# Mutational analysis of a nanobody against the Sin3a PAH domain

The starting design was a 126-residue nanobody that lay with all three CDR loops against the helical PAH domain of human Sin3a (paired amphipathic helix protein). All structures and binding outcomes described here were computed, not measured.

Target: QRLKVEDALSYLDQVKLQFGSQPQVYNDFLDIMKEFKSQSIDTPGVISRVSQLFKGHPDLIMGFNTFLPPG

Starting design: QVQLVETGGGLVQPGGSLRLSCTASGFLIKYNIMRWVRQAPGKGLEWLSGIQVELDLITYADSVKGRFTISRDNAKNTLYLQMNSLQPDDTAVYFCAALVFGGGGGGGGGGARTYWGQGTQVTVSS

Numbering runs sequentially along each chain, without an antibody scheme, and residues belong to the binder unless marked as the target's. I33, L55 and L57 covered a hydrophobic surface that included target L9, L12, L30 and M33. On either side, R35 and E54 formed salt bridges with target D13 and K34, respectively. N32, L99, F101 and A112 gathered around target K16. Each step mutated the best design so far, called the working design.

Step 1. L57I, F101Y and A112V changed residues that touched target V5 and L9; target K16, G20, P23 and Y26; and target K16, respectively. Affinity was estimated to be close to that of the starting design, which was retained. The new tyrosine hydrogen-bonded to the backbone of target K16 and F19, V112 reached target L17, and I57 exchanged target V5 for A8.

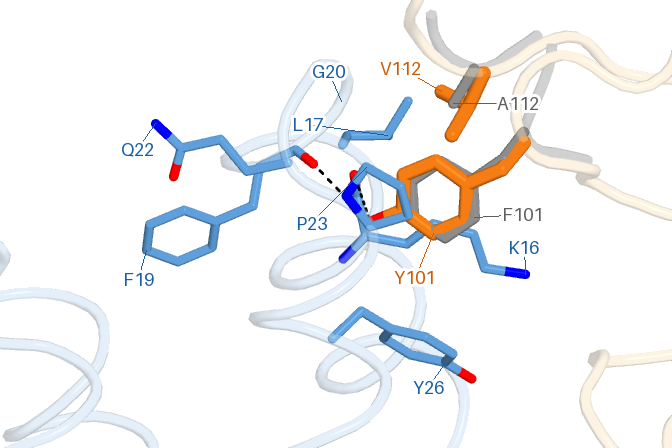
F101Y and A112V (old side chains gray, new orange) with target K16, L17, F19 and Y26 (blue). Throughout, dashed lines are the polar contacts of just the one model drawn; some don't hold up in repeat predictions, and the text doesn't count them.

Step 2. F101Y was paired with L55I, at a leucine that lay against target L12, L30, M33 and K34. The pair was predicted to be neutral for binding and was set aside. Y101 repeated its hydrogen bonds, while the β-branched I55 lost target K34 and a backbone hydrogen bond to target K37.

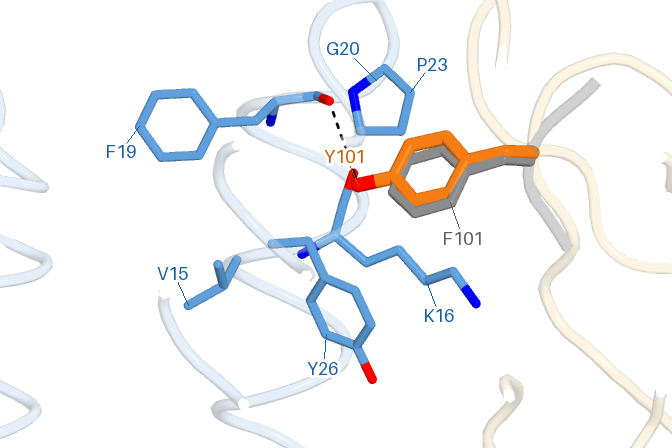
F101Y with target K16, F19, P23 and Y26.

Step 3. E54Y replaced the salt-bridge partner of target K34, and L99F enlarged a residue touching target D13, K16 and L17. Predicted affinity rose, and this became the working design. Y54 lay against target L30 and K34 and hydrogen-bonded to target D31, while F99 kept the leucine's partners. The tyrosine's broader coverage may have helped, but neither mutation was tested alone.

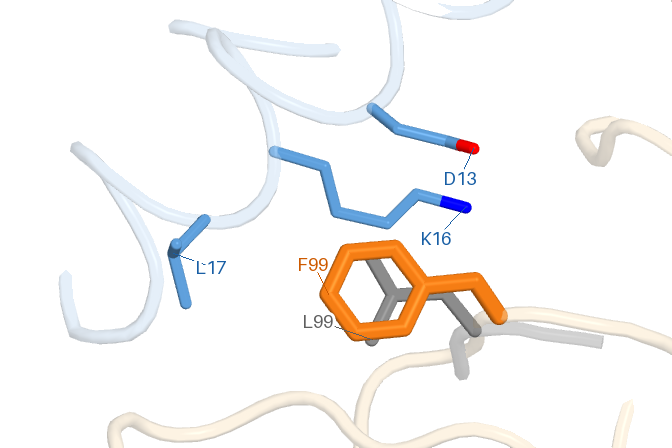
L99F with target D13, K16 and L17.

Step 4. R35I removed the charge paired with target D13, G50N added a side chain near target L9, and L55V shortened a residue touching target L30, M33 and K34. With these in place, modelled binding was far weaker, and the variant was discarded. It could not be placed reliably on the target, so lost charge pairing, crowding and reduced hydrophobic contact all remained possible causes.

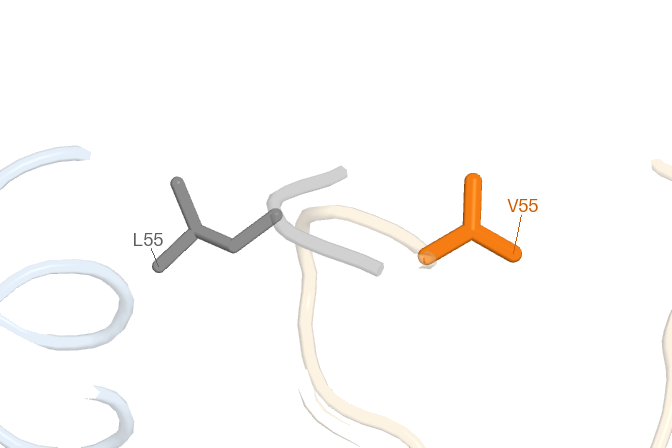
L55V, with the old binder laid onto the new pose and no target residue close enough to draw.

Step 5. L57I altered a leucine now only grazing target V5, L9 and K37, and F101N removed the ring beside target K16, G20, P23 and Y26. Estimated affinity was close to that of the working design, which stood. I57 met target L9, while N101 made little contact, suggesting that the ring was dispensable.

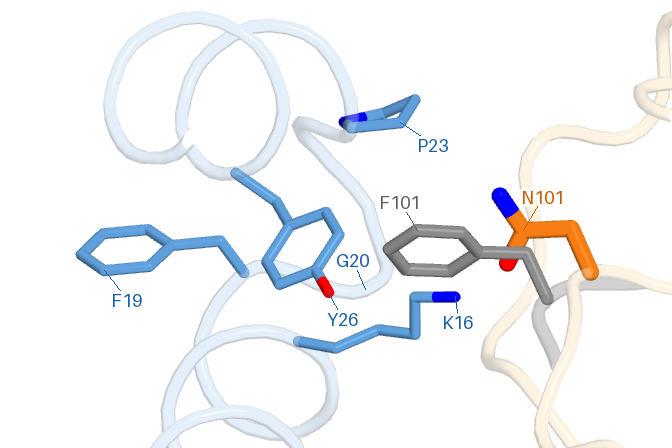
F101N with target K16, G20, P23 and Y26.

Step 6. L57I and F101N were joined by I33T, at a residue touching target L9 and L12. The combination was computed to be neutral and was not kept. The smaller T33 held only target L9, and I57 shifted to target K37. L55 picked up target L12, perhaps compensating.

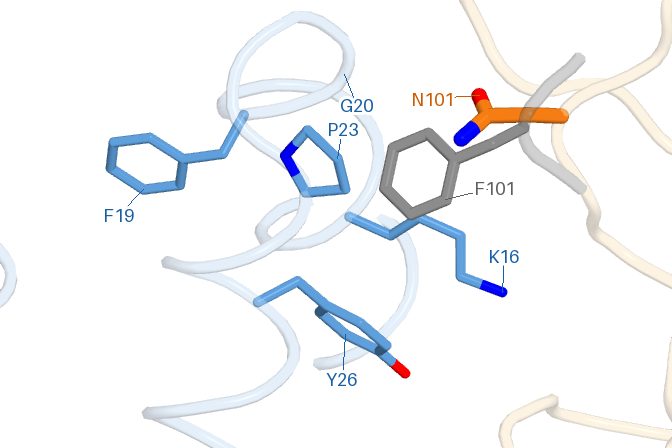
F101N with target K16, F19, G20 and Y26.

Step 7. L57I accompanied Q52L, at a glutamine that touched target L9 and L12 and hydrogen-bonded to target Y26. Predicted affinity stayed level, and neither mutation was adopted. Both new residues only skimmed the target, and the contacts did not explain why losing the hydrogen bond was tolerated.

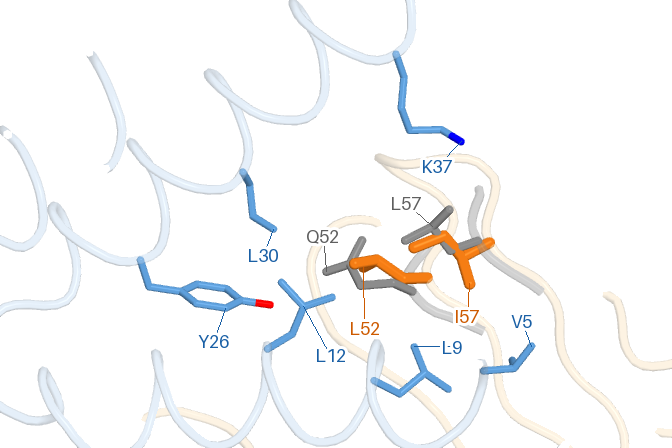
Q52L and L57I with target L9, L12, Y26 and L30.

Step 8. Q52F replaced the same glutamine, F99T removed the ring against target D13, K16 and L17, and F101Y added a hydroxyl near target K16. Modelled binding was about the same, so the working design remained. F52 covered target L9, L12 and L30, and Y101 again bonded to the target backbone, possibly offsetting the loss of contact between residue 99 and target D13.

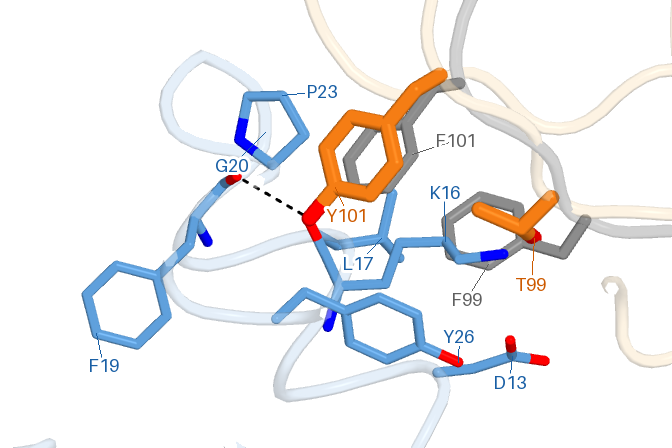
F101Y and F99T with target D13, K16, L17 and F19.

Step 9. L57I was combined with G105N, at a CDR3 glycine that had no persistent target contact. Affinity was estimated to be near that of the working design, and both were dropped. I57 touched target L9, while N105 found no lasting partner. New polar contacts elsewhere, including a salt bridge from D62 to target R2, brought no evident gain.

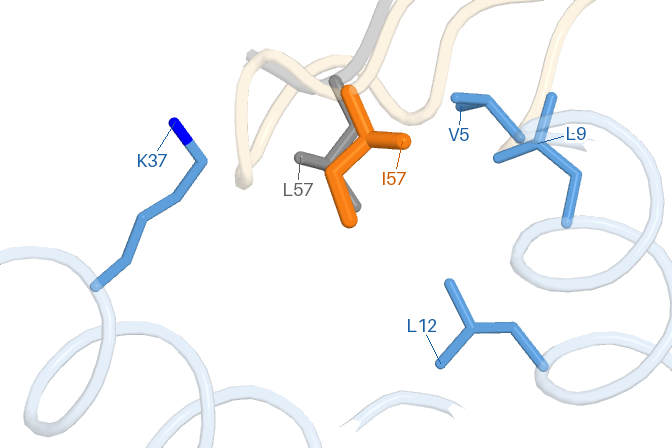
L57I with target V5, L9, L12 and K37.

Step 10. F101N and G105N together replaced the ring beside target P23 and the unengaged glycine. They were predicted to be neutral and were not carried forward. Neither asparagine held onto the target, again implying that the contacts of F101 contributed little.

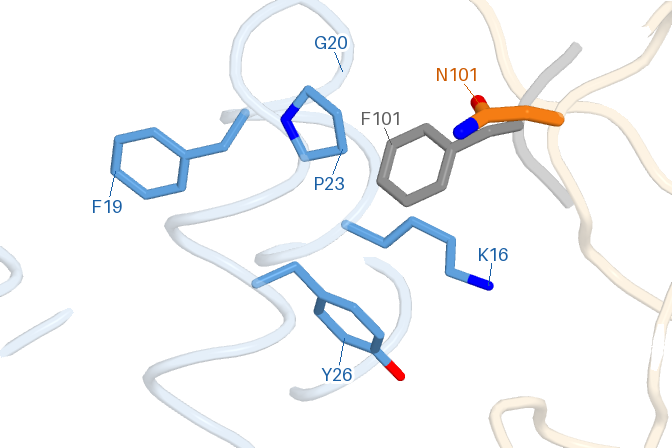
F101N with target G20, P23 and Y26.

Step 11. L55I and F101Y, at the contacts with target M33 and P23 respectively, returned with L57M at the loosely engaged leucine. Computed affinity stayed level, leaving the working design unchanged. The longer, flexible M57 reached target A8, L9 and F67, and I55 kept the leucine's partners. Y54 lost a backbone hydrogen bond to target K34, which may have offset the gains.

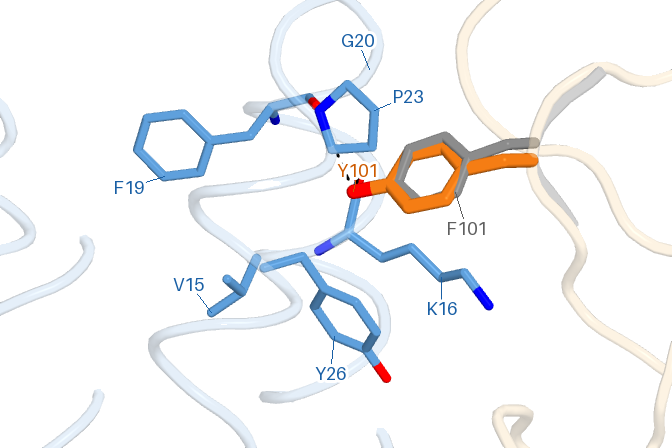
F101Y with target K16, F19, G20 and Y26.

Step 12. F99N put an amide in place of the ring against target D13, K16 and L17, and G110Y enlarged a glycine with no regular partner. Binding was predicted to be about the same, and neither was retained. N99 traded nonpolar contact for a hydrogen bond to target D13, and Y110 touched target S21. The backbone bond from residue 99 to target K16 survived, which may explain this position's tolerance.

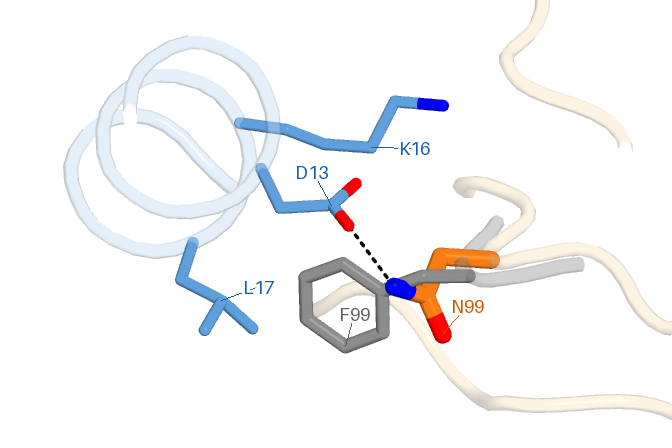
F99N with target D13, K16 and L17.

Step 13. Y54E and F99L restored the starting residues facing target K34 and K16, respectively, alongside L57M. Estimated affinity was similar to that of the working design, which was kept. E54 regained its salt bridge, M57 again reached target F67, and R35 paired with target D7. These last contacts may have balanced the reversal of step 3.

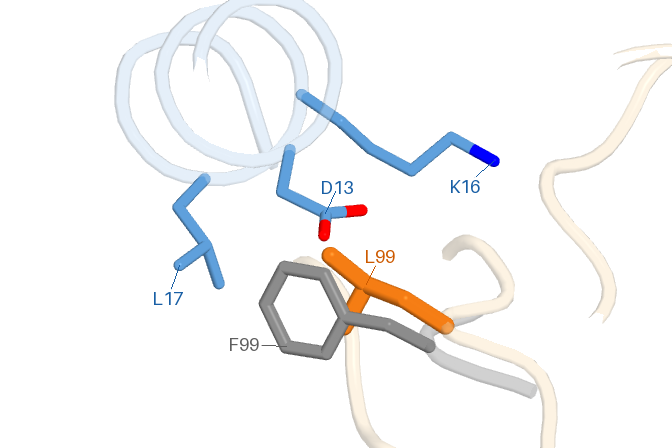
F99L with target D13, K16 and L17.

Step 14. I33Y enlarged the residue on target L9 and L12, and I51V trimmed one that brushed target L9. The pair was predicted to be detrimental and was rejected. Y33 kept only target L9, V51 had no stable contact, and the salt bridge from R35 to target D13 disappeared. The bulky ring may have disturbed its neighbors, although I51V could have contributed.

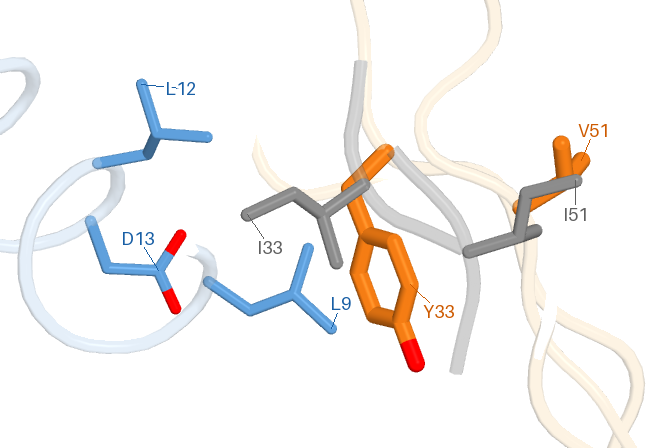
I33Y and I51V with target L9, L12 and D13.

Step 15. I33T, at the same contact with target L9 and L12, was combined with F101N and G105N. Predicted affinity rose, and all three entered the working design. T33 made only glancing contacts and the asparagines no stable ones, while L55 gained target L12. Comparison with step 10 pointed to I33T, but step 6 suggested that its benefit depended on the accompanying mutations. The contacts offered no clear explanation.

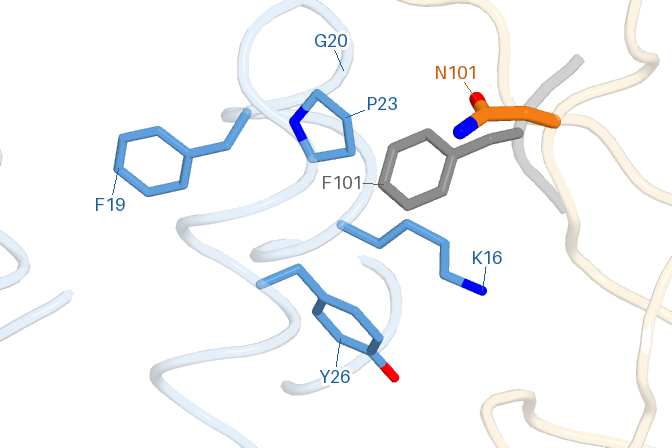
F101N with target K16, F19, P23 and Y26.

Step 16. L57M and F99L changed residues that now touched target L9 and target D13 and K16, respectively. With both in place, modelled binding was stronger, and they were carried forward. M57 added target F67, L99 added target L17, R35 paired with target D7, and framework W47 met target V5 and D7. The methionine's reach plausibly helped, though its effect was not isolated.

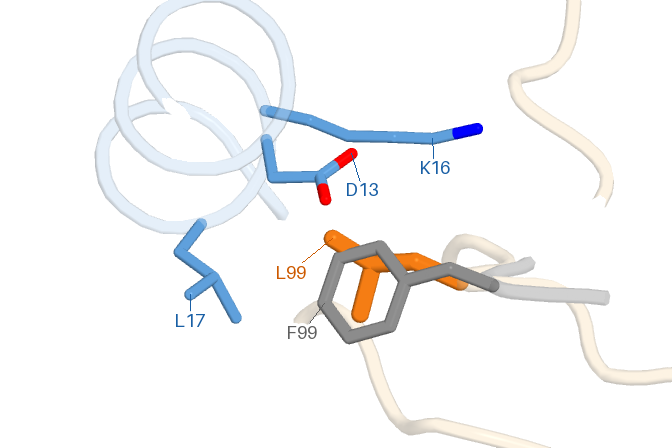
F99L beside target D13, K16 and L17.

Step 17. M57I shortened the residue spanning target L9 and F67, and L99F restored the ring at target D13, K16 and L17. Affinity was estimated to be lower, and the working design stood. I57 lost target F67 and R35 lost its bridge to target D7. F99 kept the leucine's partners, making position 57 the likelier cause.

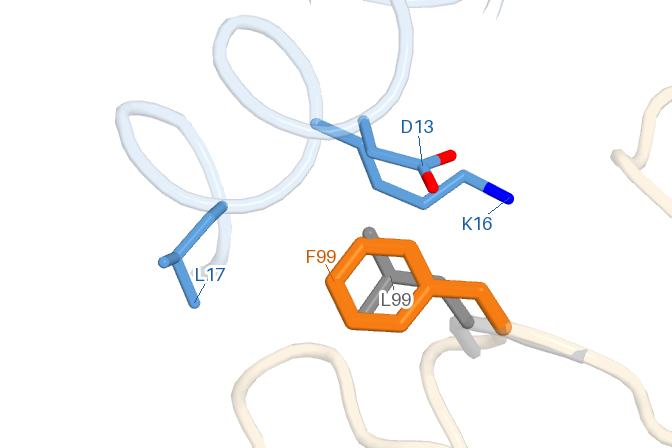
L99F beside target D13, K16 and L17.

The best design came from step 16 and carried I33T, E54Y, L57M, F101N and G105N. It was predicted to bind far better than the starting design, with moderate confidence in its modelled interface.

Final design: QVQLVETGGGLVQPGGSLRLSCTASGFLIKYNTMRWVRQAPGKGLEWLSGIQVYLDMITYADSVKGRFTISRDNAKNTLYLQMNSLQPDDTAVYFCAALVNGGGNGGGGGGARTYWGQGTQVTVSS

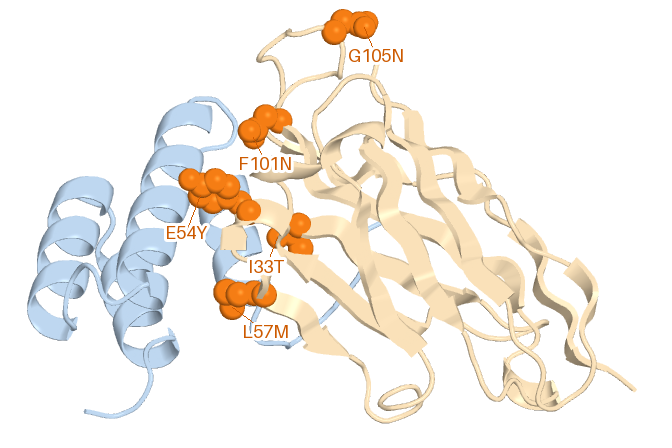
The final complex, with the target pale blue, the binder pale orange and side chains that differ from the start as orange spheres.

Overall, the predictions favored hydrophobic coverage by CDR2, flanked by polar anchors. This meant a long, flexible methionine at 57 reaching target L9 and F67, leucine at 55 against target L30 and M33, and tyrosine at 54 spanning target L30, D31 and K34. The anchors were a positive R35 pairing with target D7 and D13, and hydrogen bonds to target K16 from N32 and the backbone of residue 99. A small threonine suited position 33 in the final combination, and position 99 ended as leucine but tolerated varied side chains. Extra contacts at 101 brought no evident benefit.

The predictions disfavored variants that put a bulky ring at 33, shortened M57, or removed R35 while enlarging 50 and shrinking 55. Each of these preferences was inferred from mutations made in combination.